Questions and predictions: a minibinder against a snail C-type lectin domain protein

The target is a C-type lectin domain-containing protein from Caenogastropoda, a large group of snails, and the chain shown may be one domain of it. The binder is a 92-residue minibinder. Every structure and every outcome here comes from computation, and nothing has been measured in the laboratory.

Target sequence: MEHVSYLCVFALLFVAANGQQCRDGWTYDAVRGSCYAIPTGAEGNWAEAMGYCSAMSSELAVIESKGEQDFLVNLINKTKASLVHDKDFWIGAVDILEEGVFIWANRLTQVETYFWGQGQPDNAHGRQGCLRMESELGWAWGDGACSSTEYFICEQEAEGR
Starting design: MSFESKLKKAKAIYEEIKKKGKDFTREELKILLSRFSKLDSSDESELDKEFDEMWEEARKATPRGGGPGSDPVSPDMAALFILAYIKKMPEK

Structure prediction before any mutation:
Amino acid sequence: MEHVSYLCVFALLFVAANGQQCRDGWTYDAVRGSCYAIPTGAEGNWAEAMGYCSAMSSELAVIESKGEQDFLVNLINKTKASLVHDKDFWIGAVDILEEGVFIWANRLTQVETYFWGQGQPDNAHGRQGCLRMESELGWAWGDGACSSTEYFICEQEAEGR
Amino acid sequence: MSFESKLKKAKAIYEEIKKKGKDFTREELKILLSRFSKLDSSDESELDKEFDEMWEEARKATPRGGGPGSDPVSPDMAALFILAYIKKMPEK
């Protein structure tokens, strides 16, 4: 019985102090404290996708846990009906410094947990590759030529952190 | 250069870019990278040529603009260019 009104006041102050967690059109992930967007009107090669996200004060999505991977699979599935093409989705990893060793480009950290689809990586491109969530792999990861035009996922920190 | 050494160098350069807090011209980025290369003076003209070739390739690969070959180039896109440039650096 004690703390009831104190907890209610604390909860109201906490919500008011945090404000809206994501800007309009972005999807909130409370567990990671992140906001994600899949721009429905834009496609590009990996560098163009990174530039698009950067222009929105964000980065290509960084996926560091199964929970985050599953969250983004669900986001893609909710978004697909609004998309004109059947394409894959770029994420923020590239093996530009050493072939076969992927880094999160905006963070300059090595990818430590992978969500490869069946038969991936296949290294068919023979040069630097970029990671994408692939339609044919149930949105698990594949490596692709960075020049391919795909959809992409932007990520930024949620507000009120 | 090992992967770890390349990554460390990339991080050091990226921190310098972030301190500036603004877009870079092509020449500003070339000067920045030459300071981090620390190569013999006899190699400077070859580094300038490699930089220029890479810059033009990056520009052509992202014709819409806003990519790593833009002039000026944003800090995030300059970081991509730096990663590609570091890969090409001599191991010496």
């Amino acid at each position: 019985m004690e703390h009831v009104s104190y907890l209610c006041v604390f909860a109201l102050l906490f919500v008011a102090a945090n404000g809206q967690q994501c800007r309009d059109g972005w999807t909130y992930d409370a567990v990671r404290g992140s906001c994600y967007a899949i721009p429905t009107g834009a496609e590009g090669n990996w560098a163009e996708a990174m530039g698009y996200c950067s222009a929105m004060s964000s980065e290509l999505a960084v996926i560091e846990s199964k929970g985050e991977q599953d969250f983004l699979v669900n986001l893609i599935n909710k978004t697909k009906a609004s998309l004109v093409h059947d394409k894959d989705f770029w994420i923020g990893a590239v093996d530009i410094l050493e072939e076969g060793v992927f880094i999160w480009a905006n963070r300059l950290t090595q990818v430590e947990t992978y969500f490869w689809g069946q038969g991936q990586p296949d290294n068919a491109h023979g040069r630097q590759g970029c990671l994408r969530m692939e339609s044919e792999l149930g949105w698990a990861w594949g490596d692709g030529a960075c020049s391919s035009t795909e959809y992409f996922i932007c990520e930024q920190e949620a507000e009120g952190r | 250069m090992s992967f770890e050494s390349k990554l460390k160098k990339a991080k050091a350069i990226y921190e310098e870019i972030k301190k500036k807090g603004k877009d870079f011209t092509r020449e500003e980025l070339k000067i920045l990278l030459s300071r981090f290369s620390k190569l013999d003076s006899s190699d400077e003209s070859e580094l300038d040529k490699e930089f220029d070739e890479m810059w033009e390739e990056a520009r052509k690969a992202t014709p819409r603009g806003g990519g790593p070959g833009s002039d000026p180039v944003s800090p995030d896109m300059a970081a991509l260019f730096i990663l590609a440039y570091i890969k090409k650096m001599p191991e010496k």

How does the starting design sit? Two of its helices do most of the work. On helix 1, F3 lies against the target's L97, E98, V101, I103 and Q110, while K6 packs on L97 and its side chain hydrogen-bonds to that residue's backbone. L7 touches L97 and L108, and K11 and Y14 both rest on L108. On helix 4, L83 reaches I96, L97, I103 and L108, with A84 on I96 and I86 on L97. Further along that helix, L80 meets W46 and M50, M77 meets M50 and G51, and D76 hydrogen-bonds to S54. Between them, the backbone of A61 hydrogen-bonds to N45, and T62 touches E48. The target thus offers a greasy patch (I96, L97, V101, I103, L108) beside a more mixed surface (N45 to S54). Each design below changes the template, meaning the best design so far, and replaces it only if it ranks better.

1. What happens if A61, at the end of helix 3, becomes leucine (A61L)? In the template, the backbone of A61 hydrogen-bonds to the target's N45, and its small side chain adds no listed contact.
Prediction: the mutation is strongly deleterious, and the template stays. The model no longer places the binder with confidence, so there are no new contacts to read. Leucine is much bulkier than alanine, and a likely reason is that this close spot lacks room for it.

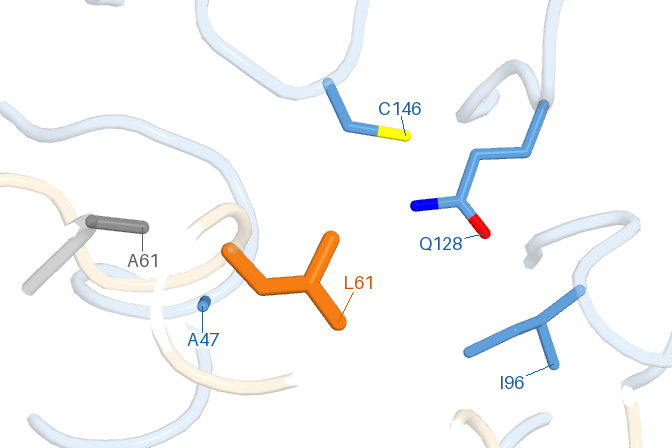
Close-up of A61L laid onto the earlier design's pose, with the old side chain gray, the new one orange, and the target's A47, I96, Q128 and C146 blue. Each close-up shows one of several predicted models, with close polar atoms joined by dashes; a bond that most other predictions lack is treated as absent in the text.

2. Does helix 1 gain or lose if Y14 becomes asparagine (Y14N)? The tyrosine rests on the target's L108, at the edge of the greasy patch.
Prediction: this design ranks better and becomes the new template. N14 still touches L108, so the contact list does not explain the gain. One possibility is that a smaller, polar side chain suits this edge better than a large aromatic one.

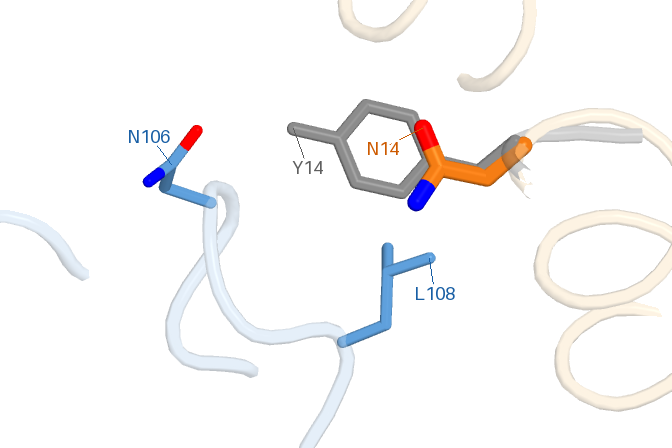
Close-up of Y14N, with the target's N106 and L108.

3. Can two greasy contacts take more polar side chains, with F3Y on helix 1 and M77R on helix 4? F3 packs on the target's L97, E98, V101 and I103, and M77 on M50 and G51.
Prediction: the F3Y/M77R design ranks far worse, so N14 stays in an otherwise unchanged template. No reliable placement comes out of the model. Tyrosine adds a hydroxyl and arginine a charge where the template makes mostly nonpolar contacts, which may be costly, but the pair cannot be split into separate effects.

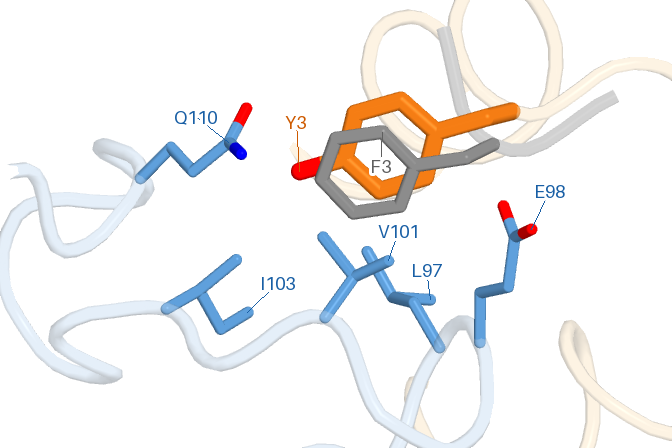
Close-up of F3Y, with the target's L97, E98, V101, I103 and Q110.

4. What do two larger side chains do, K11R on helix 1 and A84L on helix 4? K11 packs on the target's L108, and A84 on I96.
Prediction: the modelled interface improves, and both mutations enter the template. R11 keeps its contact with L108 and adds a side-chain hydrogen bond to that residue's backbone, while L84 still packs on I96. Elsewhere, the binder's R64 now hydrogen-bonds to the backbone of E43, and K87 touches I96. Leucine offers more nonpolar surface than alanine, which plausibly suits I96, though the gain belongs to the pair.

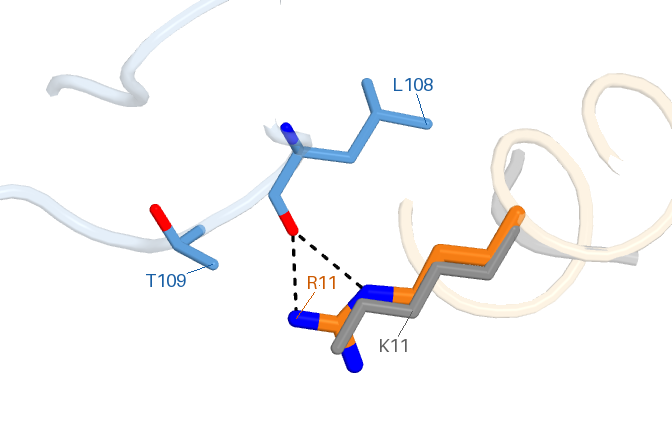
Close-up of K11R, with the target's L108 and T109.

5. Is leucine a fair substitute at both F3 and K87 (F3L/K87L)? F3 covers the target's L97, E98, V101, I103 and Q110 from helix 1. K87, on helix 4, packs on I96 and hydrogen-bonds to Q128.
Prediction: strongly deleterious, and the template is kept. Confidence in the binding pose is lost. Leucine is nonpolar like phenylalanine but has no aromatic ring, and unlike lysine it cannot hydrogen-bond through its side chain. Either loss could matter, and this design does not say which.

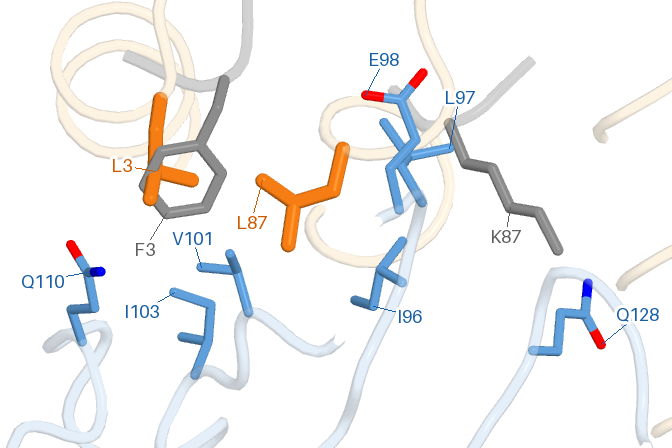
Close-up of F3L and K87L, with the target's I96, L97, E98, V101, I103, Q110 and Q128.

6. How much depends on L80, in helix 4, if it becomes serine (L80S)? The leucine packs on the target's W46, A47 and M50.
Prediction: a great deal, since this single mutation makes the design rank far worse, and L80 stays in the template. S80 touches only M50. The binder's R64 also loses its hydrogen bond to the backbone of E43, and D76 its packing on S54, while L83 gains a contact with A105. Serine is small and polar, so it probably cannot replace the nonpolar cover over W46 and A47.

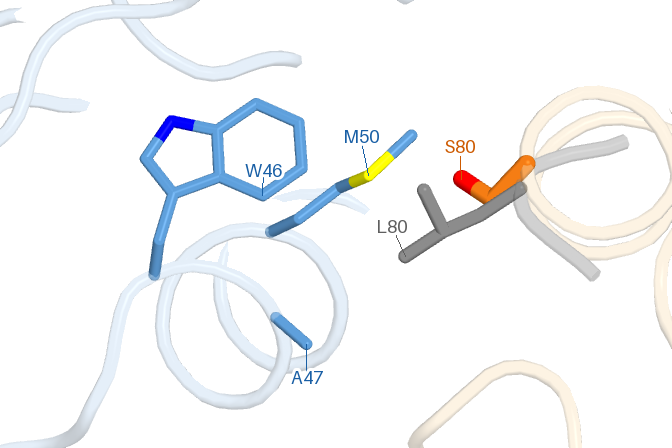
Close-up of L80S, with the target's W46, A47 and M50.

7. What follows from N14Q on helix 1 together with R64G in the loop after helix 3? N14 touches the target's L108. R64 packs on G44 and E48, forms a salt bridge with E48, and hydrogen-bonds through its side chain to the backbone of E43 and through its own backbone to E48.
Prediction: the modelled interface deteriorates, and the template does not change. Q14 keeps the contact with L108, whereas G64 is left with only a marginal touch on E48. Losing a positive charge beside a negative one is a plausible cause, although the glutamine's share is not isolated.

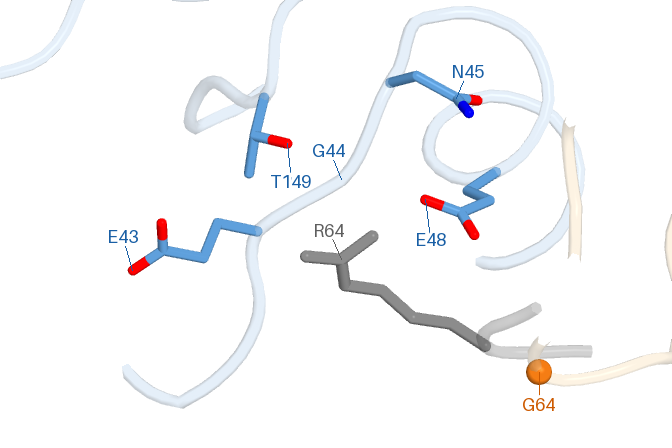
Close-up of R64G, with the target's E43, G44, N45, E48 and T149.

8. Would more nonpolar bulk on helix 1 help, through K6L and A10F? K6 packs on the target's L97 and hydrogen-bonds to its backbone, and A10 comes only marginally near L108.
Prediction: the K6L/A10F design ranks far worse, and the template holds. The model gives no dependable pose. Leucine cannot make the lysine's side-chain hydrogen bond, and phenylalanine is far larger than alanine. Either change may be to blame, or both.

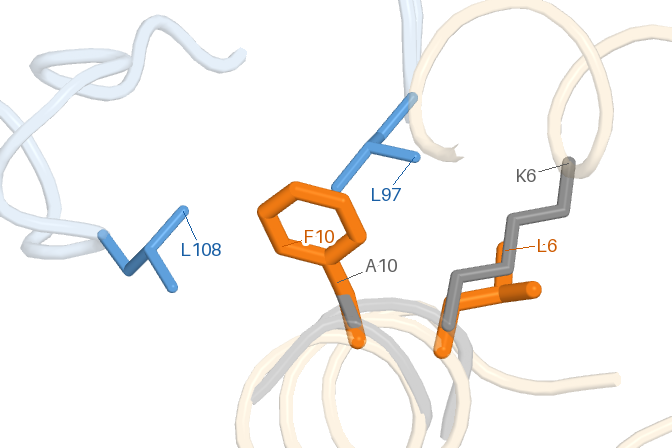
Close-up of K6L and A10F, with the target's L97 and L108.

9. What if R11 becomes histidine and L83 phenylalanine (R11H/L83F)? R11 packs on the target's L108 and hydrogen-bonds to its backbone. L83, in the middle of helix 4, packs on I96, L97, I103 and L108.
Prediction: deleterious by a wide margin, so the template keeps R11 and L83. H11 retains both of the arginine's interactions. F83 still meets I96, L97 and L108 but not I103. Nearby, F3 loses L97 while its backbone hydrogen-bonds to E98, A10 touches L97, and L80 touches I96. The larger aromatic ring may disturb the packing around it, but these modest changes do not fully explain so large a drop.

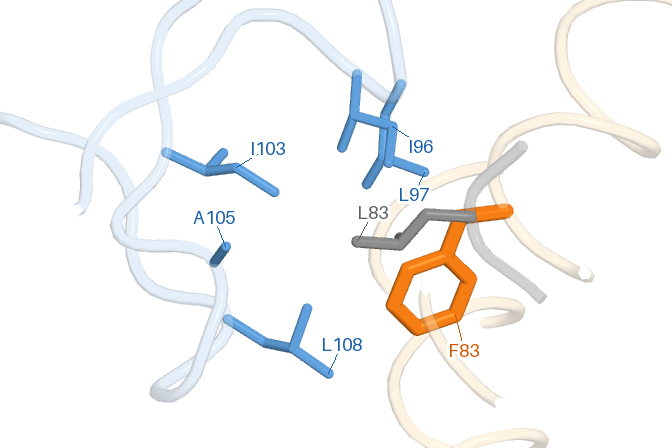
Close-up of L83F, with the target's I96, L97, I103, A105 and L108.

10. Can neighbouring positions on helix 1 both carry tyrosine (K6Y/L7Y)? K6 packs on the target's L97 and hydrogen-bonds to its backbone, and L7 packs on L97 and L108.
Prediction: this design falls far below the template, which remains in place. The binder is no longer placed with any certainty. Two large aromatic side chains, each with a polar hydroxyl, may simply be too much beside L97 and L108, but the two mutations are not separated.

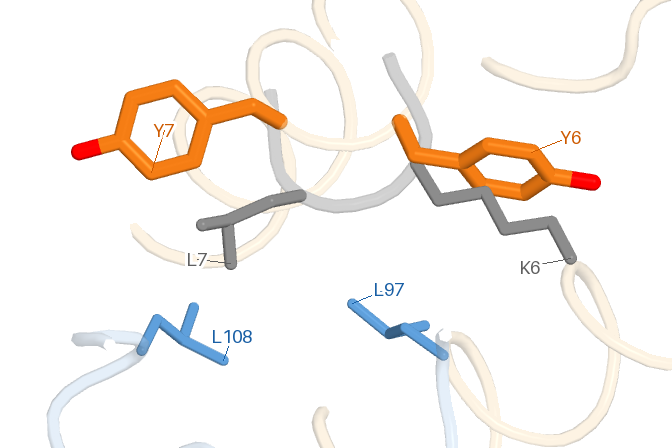
Close-up of L7Y and K6Y laid onto the earlier design's pose, with the target's L97 and L108.

11. What can two residues without steady target contacts offer, as A79N and P90Y on helix 4?
Prediction: the pair is beneficial, and both mutations join the template. N79 hydrogen-bonds through its side chain to the backbone of the target's A105, and L83 now also packs on A105. Y90 still has no steady contact. The new polar side chain at 79 is the more visible explanation, since alanine's has no hydrogen bond to give, but a contribution from Y90 cannot be ruled out.

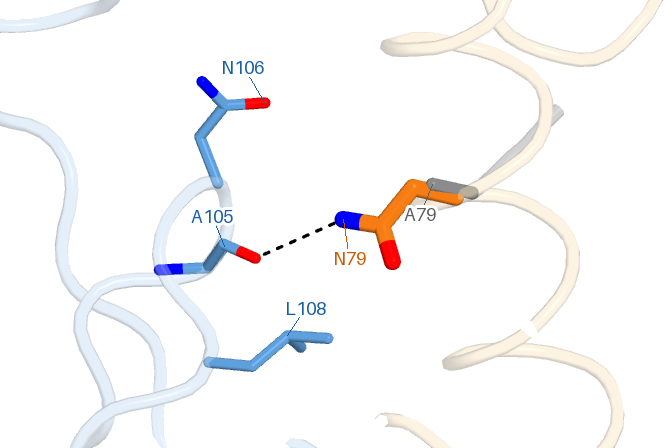
Close-up of A79N, with the target's A105, N106 and L108.

12. How does helix 4 respond to D76Q near its start and K87R near its end? D76 packs on the target's S54 and hydrogen-bonds to it, and K87 packs on I96 and Q128.
Prediction: neutral, with a rank about level with the template, which is therefore kept. Q76 touches M50, S54, E59 and N106 and hydrogen-bonds to the backbone of S58, while the binder's S74 takes up a hydrogen bond to S54. R87 packs on I96 and hydrogen-bonds to Q128. One set of polar contacts seems to stand in for another, and arginine keeps lysine's positive charge.

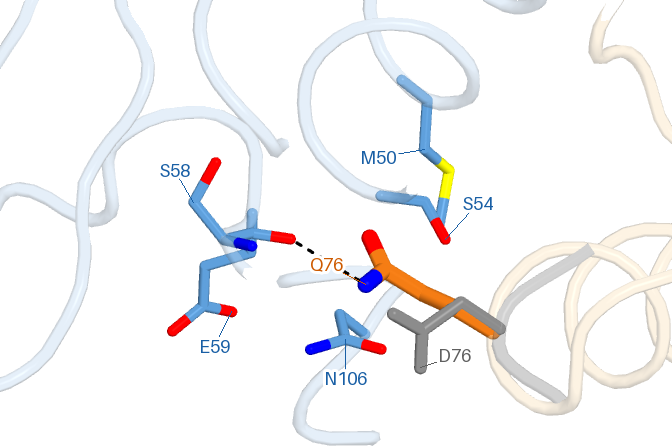
Close-up of D76Q, with the target's M50, S54, S58, E59 and N106.

13. Does the loop tolerate G65A when K87R comes with it? G65 has only a marginal contact with the target's E48, and K87 packs on I96 and Q128.
Prediction: the design ranks worse, and the template is unchanged. R87 keeps both of its contacts and adds a hydrogen bond to the backbone of I96. A65 touches nothing steadily, and its neighbour R64 loses its packing on G44 and E48 and its backbone hydrogen bond to E48. The extra size of alanine may unsettle R64, though two mutations came together here.

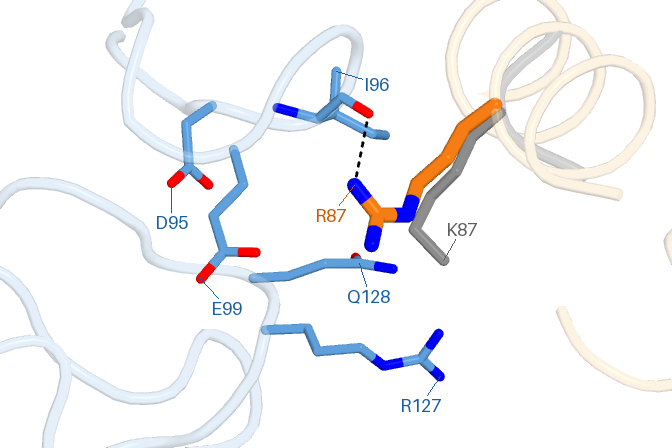
Close-up of K87R, with the target's D95, I96, E99, R127 and Q128.

14. What do two basic side chains do on helix 4, with N79H and L83K? N79 hydrogen-bonds to the backbone of the target's A105, and L83 packs on I96, L97, I103, A105 and L108.
Prediction: strongly deleterious, so N79 and L83 stay. The binder takes up a different pose in which neither H79 nor K83 has a steady target contact. A charged lysine is a poor match for a nonpolar patch, which probably weighs heavily, but the histidine may contribute too.

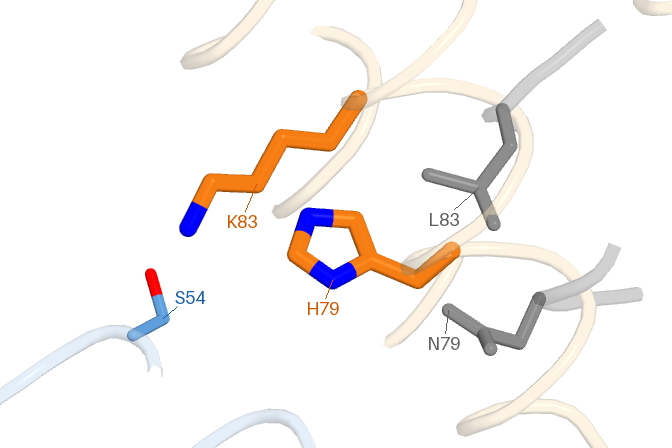
Close-up of L83K and N79H, with the old binder laid onto the new pose and the target's S54.

15. Could aromatic side chains fill the same patch, as L83Y/I86F? L83 packs on the target's I96, L97, I103, A105 and L108, and I86 on L97.
Prediction: the modelled interface deteriorates badly, and the template stands. The pose shifts, leaving Y83 and F86 without steady contacts. F3 loses L97 and Q110, and N79 loses its hydrogen bond to the backbone of A105. Both new side chains are larger than the old ones, and tyrosine is also more polar, so a poor fit is likely.

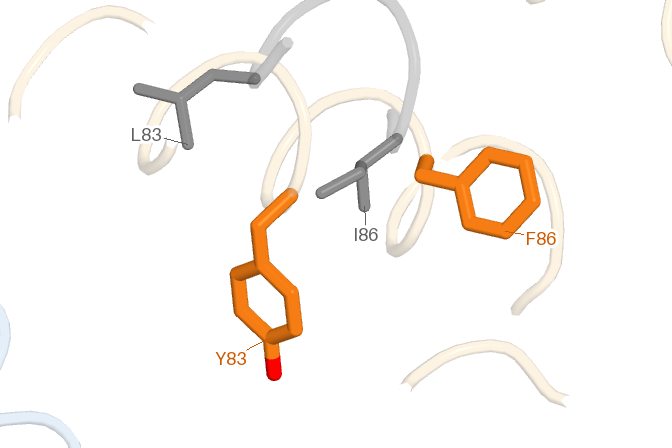
Close-up of L83Y and I86F, with the old binder laid onto the new pose and no target residue close enough to be drawn.

16. What if tyrosine at 83 is paired with a smaller partner, as L83Y/I86V? The old contacts are the same: L83 on the target's I96, L97, I103, A105 and L108, and I86 on L97.
Prediction: this design also ranks far worse than the template, which is retained. The pose is again different, and neither Y83 nor V86 holds a steady contact. Since valine is smaller than isoleucine, bulk at 86 is not needed for the failure. Tyrosine at 83 is the shared feature and the likelier cause, though it was never tried alone.

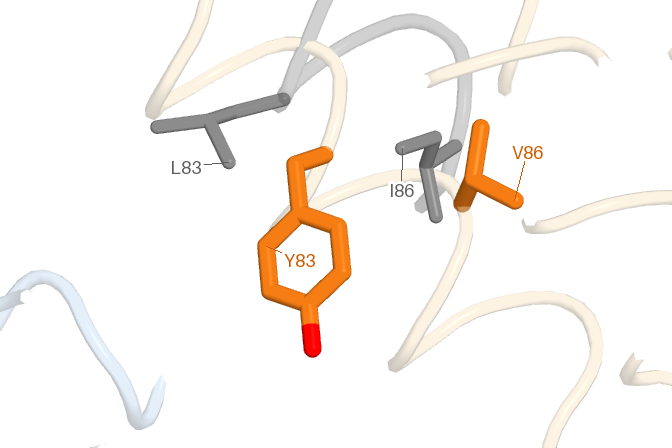
Close-up of L83Y and I86V, with the old binder laid onto the new pose and no target residue close enough to be drawn.

17. Does P63, in the loop before R64, matter if it becomes leucine (P63L)? The proline only grazes the target's E48.
Prediction: it does, as this single mutation ranks worse, and P63 remains in the template. L63 has no steady contact. R64 loses its packing on G44 and E48 and its backbone hydrogen bond to E48. So slight a direct contact can hardly account for the result, and the disturbance at R64 is the more likely route.

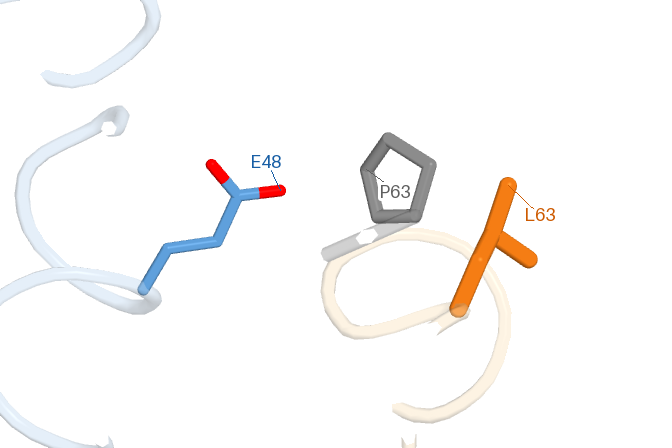
Close-up of P63L, with the target's E48.

18. What comes of S41G, in a loop away from the interface, combined with K87R? S41 has no steady target contact, and K87 packs on the target's I96 and Q128.
Prediction: neutral, with no clear change in rank, so the template is not replaced. G41 also makes no contact. R87 keeps I96 and Q128 and adds a hydrogen bond to Q128, but it lies close to the target's R127, which has the same charge. That gain and that cost may roughly cancel.

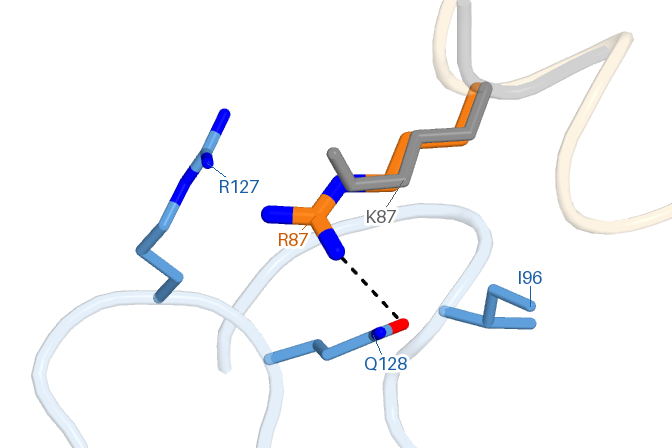
Close-up of K87R, with the target's I96, R127 and Q128.

Which design stands at the end? It is the template set by A79N/P90Y, which carries Y14N, K11R, A84L, A79N and P90Y together. It is predicted to rank far better than the starting design, and its modelled interface is confident.

Final design: MSFESKLKKARAINEEIKKKGKDFTREELKILLSRFSKLDSSDESELDKEFDEMWEEARKATPRGGGPGSDPVSPDMANLFILLYIKKMYEK

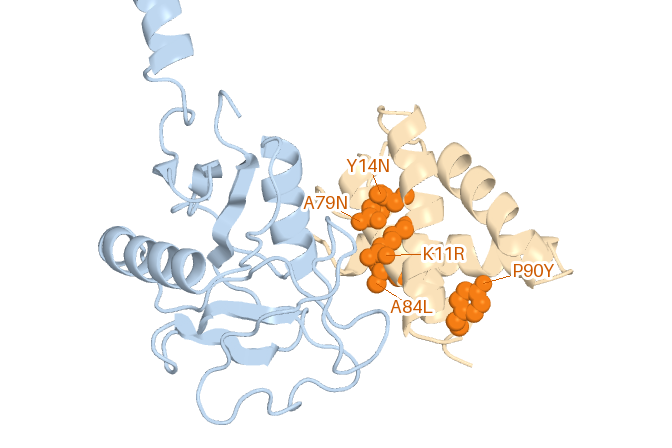
The whole final complex, with the target pale blue, the binder pale orange, and the side chains that differ from the start shown as orange spheres.

What does this target want from a binder? The predictions favor a nonpolar core against I96, L97, I103 and L108, built from F3, L7, L83, L84 and I86. Leucine at 83 looks especially hard to replace: phenylalanine, tyrosine and lysine all come with large losses, though always beside a second mutation. Phenylalanine is favored at 3, where tyrosine and leucine fare badly, again only in pairs. L80, facing W46, A47 and M50, has the clearest case, because serine fails there on its own.

Around that core, the predictions favor side chains that can hydrogen-bond to the target's backbone: K6 at L97, R11 at L108 and N79 at A105. R64 offers a positive charge to E48, and the loop around it is best left alone, as P63L alone does harm and G65A is suspect. A61 should stay small. Position 14 favors asparagine over tyrosine, for reasons the contacts leave open. Some places look more forgiving: 87 accepts lysine or arginine, and 76 seems to accept aspartate or glutamine. What to avoid, on these predictions, is charge or extra bulk in the nonpolar core, and a small polar residue where L80 covers W46.